Scientist: The binder covers a mostly helical surface of a TetR family transcriptional regulator from Alphaproteobacteria, where small hydrophobic patches lie among charged side chains.

The target sequence is: MRVRTQAKRQAIVDIAGSMFLRHGYAQVSMAAVAAEVGGSKGTLYGYFPSKADLFAAFVVQAGEDAFAPLMDAIDKEQDAANTLKALGMNYLRLLLRPKIIAITRLVVSEAGRATDLSAIYFDIGPRRVLDRFIQIFETMKMSGKLVPPDSAQAAREFKALCEAGLYEPVLLGVAGIPSERDMEANVAATVDIMCTRYGPTKSRRRPKAPAKQSSTTRVTRRKKPPDGDVLRQQNDLLPEKAHQEQSYRT

The starting minibinder, 91 residues long, is: MTNEERRRRIKGYVSLLNFFYTWAKKSGGKEAEKYYRLMRIVRGMMLSFLPESIEEAKREIEKAKREGDEEKARFYEEVLEKLEALFEANE

Colleague: All the structures and binding effects here are computed estimates, not measurements. Each variant is compared with its parent, the best design so far.

Scientist: If F19E were made in the binder, would binding suffer?

Colleague: No, it is predicted to hold steady. In helix 1, F19 lies against target R127, R128 and D131. Glutamate keeps only R128 but forms a salt bridge with it, which may offset the lost packing. The parent stays.

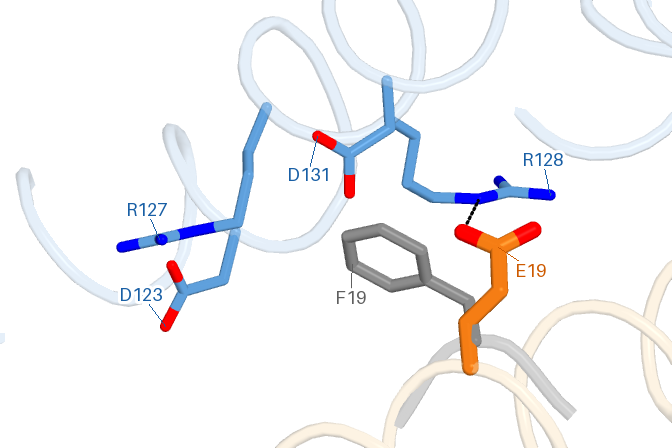
F19E beside target D123, R127, R128 and D131, with the old side chain gray, the new one orange and target residues blue. Throughout, dashed lines are the polar contacts of just the one model drawn; the text counts only contacts that most of the models share.

Scientist: Does the K26L/S48Q variant outperform the parent?

Colleague: No, it is predicted to underperform. Binder K26 has no stable target contact, while S48 in helix 2 rests against target Q10. The variant cannot be placed reliably, so the cause is unclear. Neither substitution is kept.

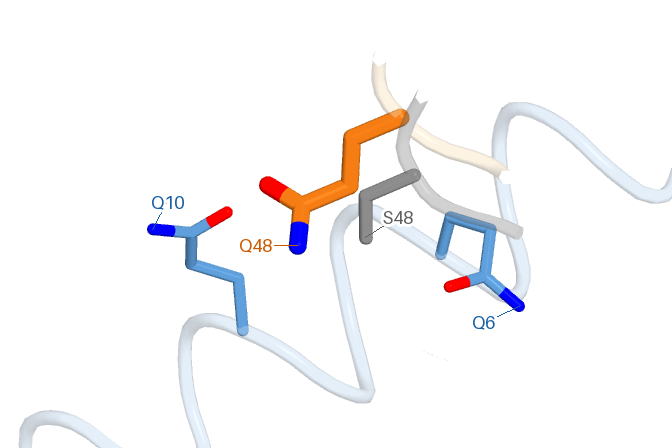
S48Q with target Q6 and Q10.

Scientist: Can you tell me whether W23E damages the interface?

Colleague: No, predicted binding holds. W23 in helix 1 leans on target R127. Glutamate makes a salt bridge there but also approaches target D131, so attraction and repulsion may cancel. The parent stays.

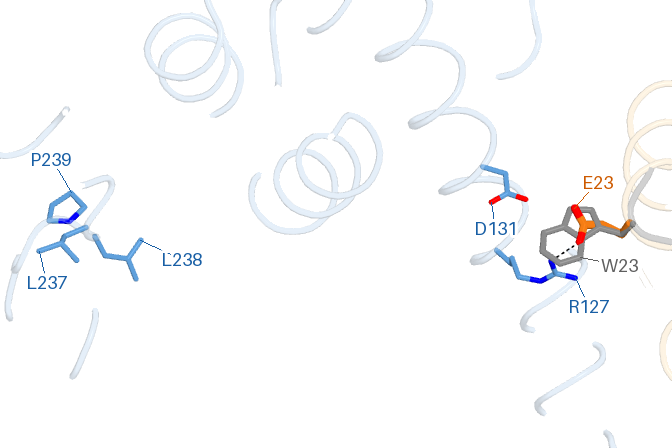
W23E with target R127, D131 and L237 to P239.

Scientist: How does binding shift, if at all, with K26H/L38W?

Colleague: It shifts downward in the prediction. Binder H26 reaches target P239. In helix 2, L38 only grazes target A56, whereas tryptophan meets target A119 and I120 and hydrogen-bonds to D123. However, the binder moves, its Y35 loses a hydrogen bond to D123, and its K34 nears the like charge of target R127. The added bulk may cost more than it brings, and the pair is dropped.

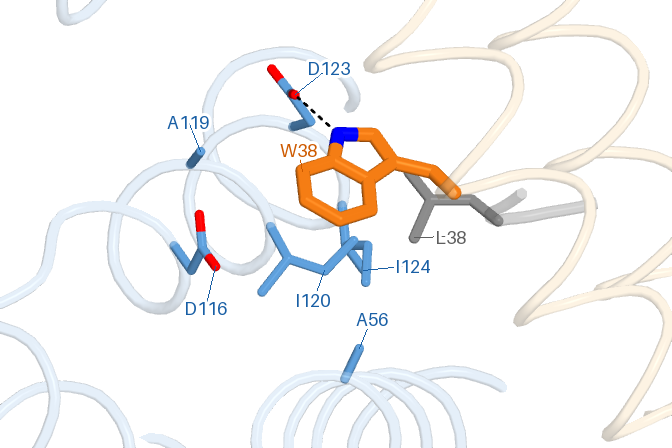
L38W with target A56, A119, I120 and D123.

Scientist: After I41M, does binding go down?

Colleague: No, it is expected to stay level. I41 in helix 2 sits against target D53 and A57, and methionine against A56 and A57. A few contacts disappear elsewhere, but either hydrophobic side chain seems to suit this alanine patch. I41 stays.

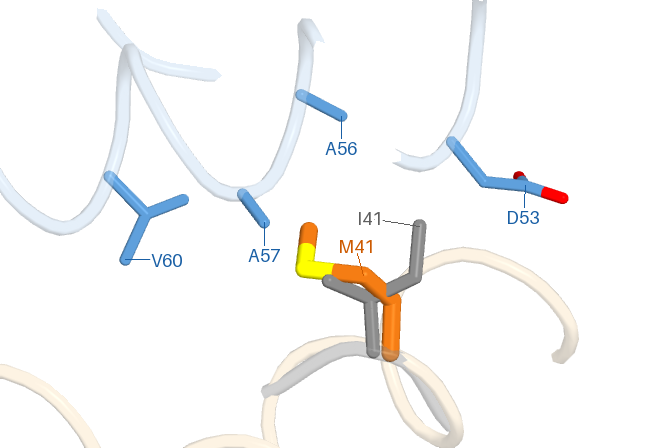
I41M with target D53, A56, A57 and V60.

Scientist: Suppose M45N were present. Would this be a poorer binder?

Colleague: No, a better one, by prediction. M45 in helix 2 touches target A57, V60 and Q61. The shorter asparagine hydrogen-bonds to target R9 and the backbone of A57. As the pose adjusts, the backbone of binder I41 also bonds to target R9, and binder V42 meets target V60. The amide probably satisfies polar groups that methionine cannot. This becomes the parent.

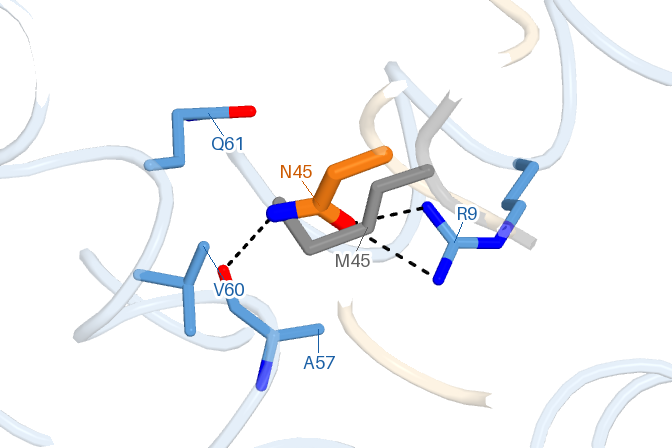
M45N with target R9, A57, V60 and Q61.

Scientist: If S27Q/G28Y were made, would binding suffer?

Colleague: No, modelled binding holds steady. Both positions lie in a binder loop with no lasting target contact before or after, which may explain the tolerance despite a shifted pose. The parent stays.

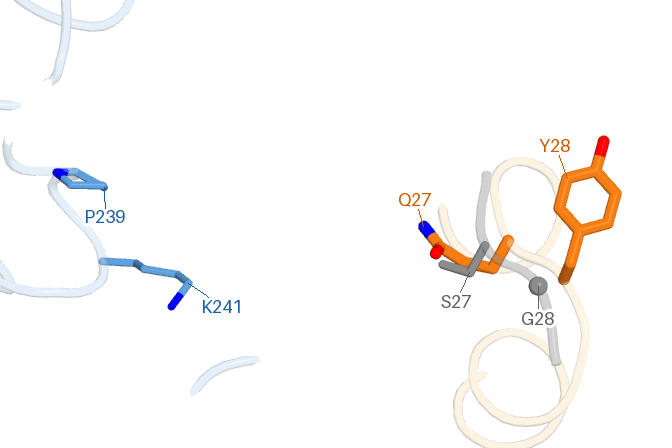
S27Q/G28Y with target P239 and K241.

Scientist: Does R8V/S27Q/R37N outperform the parent?

Colleague: No, its predicted binding is far worse, and it is dropped. In the parent, R8 in helix 1 touches target A68, and R37 in helix 2 forms a salt bridge with target D53. Losing that bridge is a plausible cause, especially as S27Q is tolerated in the previous variant. But no dependable pose emerges, and R8V could contribute.

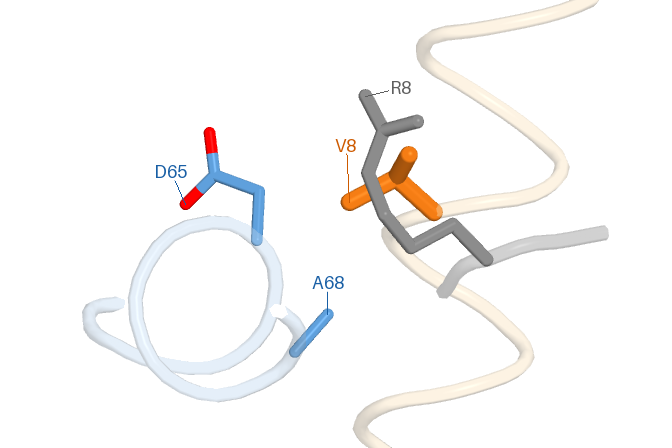
R8V with target D65 and A68.

Scientist: Can you tell me whether R8N/F19H/L47Y damages the interface?

Colleague: No, it is predicted to benefit binding. Binder N8 still touches target A68. H19 keeps a ring against target R127 and R128 and adds a hydrogen bond to the D123 backbone, which phenylalanine's side chain cannot make. In helix 2, Y47 rests on target Q6, which leucine only brushes. The credit cannot be divided, and all three enter the parent.

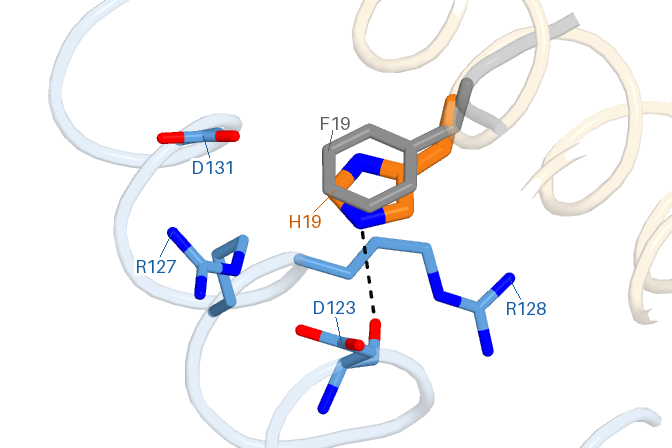
F19H with target D123, R127, R128 and D131.

Scientist: How does binding shift, if at all, with K34I/G44Q/N90L?

Colleague: Predicted binding falls sharply. In helix 2, K34I removes a salt bridge to target D123, and G44Q trades a backbone hydrogen bond to target R9 for packing. In helix 3, N90L gives up contact with target R2 and V3, including a hydrogen bond. These polar losses probably matter, though none is tested alone. The parent stays.

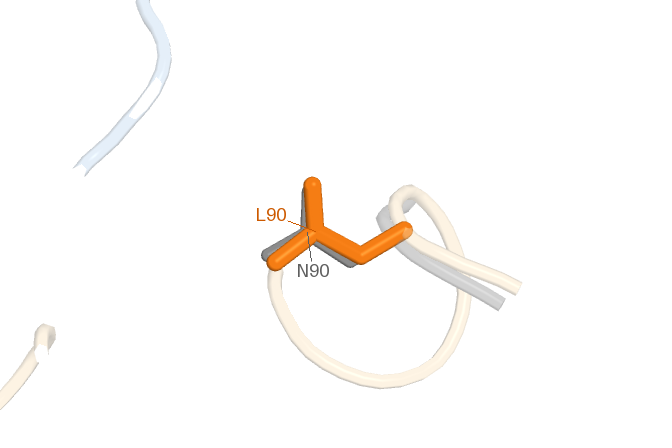
N90L, with the old binder laid onto the new pose and no target residue close enough to draw.

Scientist: After H19Q/S48L/L86F, does binding go down?

Colleague: Yes, computed binding goes down. Binder Q19 keeps target R128 but loses R127 and the bond to the D123 backbone. L48 touches target Q10 but cannot hydrogen-bond to it as serine does. F86 in helix 3 gains packing against target Q6, apparently too little to compensate. None is kept.

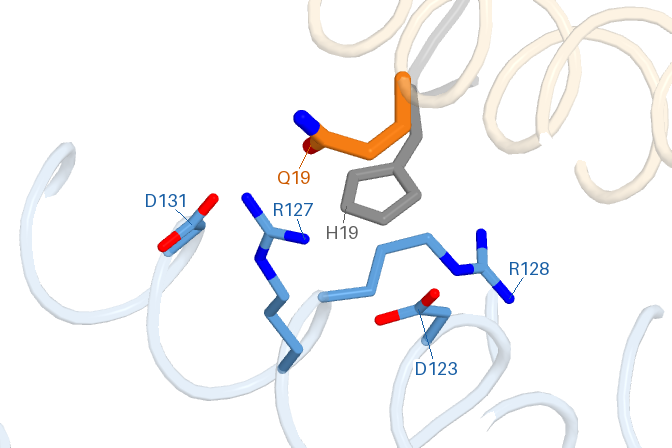
H19Q with target D123, R127, R128 and D131.

Scientist: Suppose L16V/F20Y/L50A were present. Would this be a poorer binder?

Colleague: Yes, a poorer one in the prediction. In helix 1, the shorter V16 keeps target V60 and I124 but loses R128. Y20 only skims target D123 and I124, where phenylalanine packs, and binder A50 loses a faint contact with target Q6. Binder H19 and K34 also lose their bonds to D123 as the pose moves, so the hydrophobic fit may position these polar partners. The parent stays.

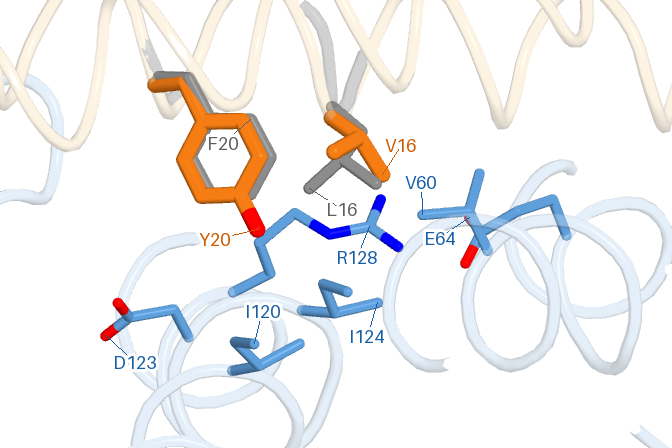
L16V/F20Y with target V60, D123, I124 and R128, the old binder laid onto the new pose.

Scientist: If Y47L were made, would binding suffer?

Colleague: Yes, it is predicted to suffer. The restored leucine contacts target Q6, as tyrosine does. The pose shifts, but the contacts do not explain the decline. The parent keeps Y47.

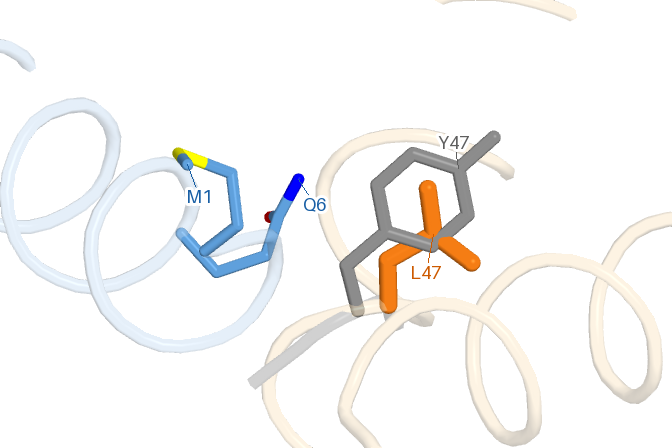
Y47L with target M1 and Q6.

Scientist: Does Y47L/P51A outperform the parent?

Colleague: Yes, it is predicted to outperform it. The binder adopts a different pose, with L47 hardly reaching target Q6. A51 packs against that glutamine, whereas P51 has no stable contact. Since Y47L alone does worse, P51A makes the difference here, perhaps because replacing proline lets helix 2 form more regularly. Both substitutions are carried forward.

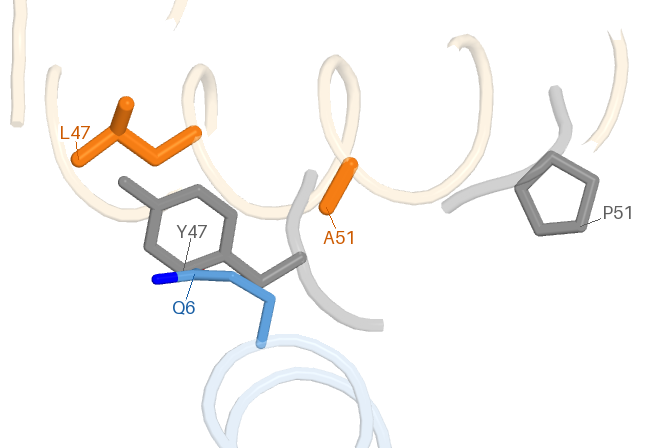
Y47L/P51A with target Q6, the old binder laid onto the new pose.

Scientist: Can you tell me whether G12R/L16R/I41F damages the interface?

Colleague: Yes, predicted binding suffers greatly. In the parent, G12 in helix 1 grazes target E64 and R128, L16 nestles against target V60, I124 and R128, and I41 covers target D53, A56 and A57. The arginines might repel R128, and phenylalanine might crowd the alanines, but without a trustworthy pose this is conjecture. The parent stays.

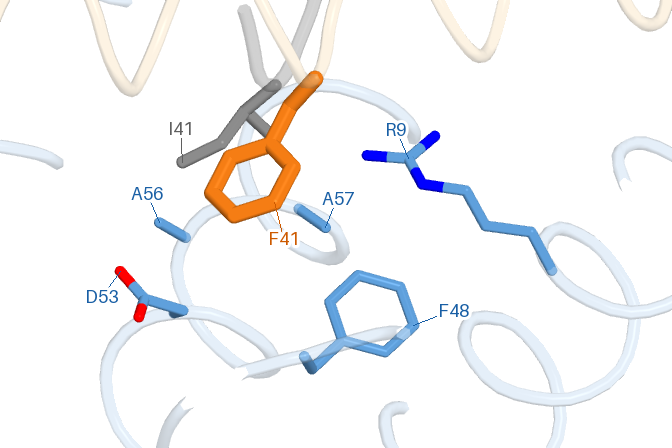
I41F with target R9, F48, D53, A56 and A57.

Scientist: Which design is best overall?

Colleague: The one carrying R8N/F19H/M45N/P51A, with position 47 back at leucine. Its predicted binding is far better than the start's, and its interface is modelled with confidence.

Its sequence is: MTNEERRNRIKGYVSLLNHFYTWAKKSGGKEAEKYYRLMRIVRGNMLSFLAESIEEAKREIEKAKREGDEEKARFYEEVLEKLEALFEANE

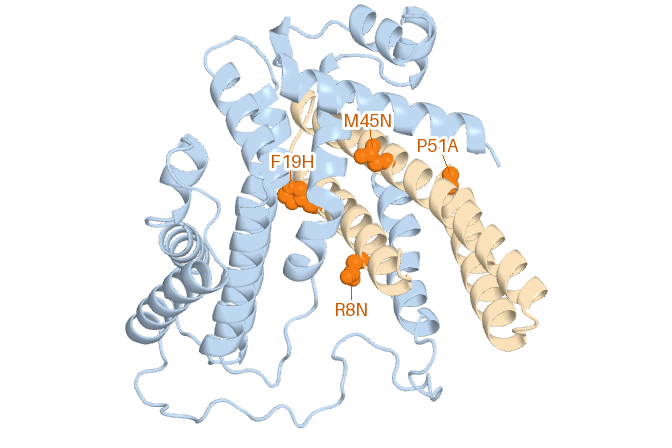
The final complex, with the target pale blue, the binder pale orange and side chains that differ from the start as orange spheres.

Scientist: So what does this target want from a binder?

Colleague: The predictions most clearly favor asparagine at binder position 45, bonding to target R9 and the A57 backbone, and alanine at 51 against target Q6, at least alongside L47.

With less certainty, since the evidence comes from combined substitutions, they favor hydrophobic L16 and F20 over target I124, a hydrogen-bonding histidine ring at 19, and a small polar serine at 48. They also favor positive charges at binder 34 and 37, facing target D123 and D53. Binder position 41 accepts isoleucine or methionine, while 23, 27 and 28 tolerate the changes tried.

The combinations they disfavor strip away those salt bridges and hydrogen bonds, put arginines near target R128, or add large aromatic side chains at binder 38 or 41.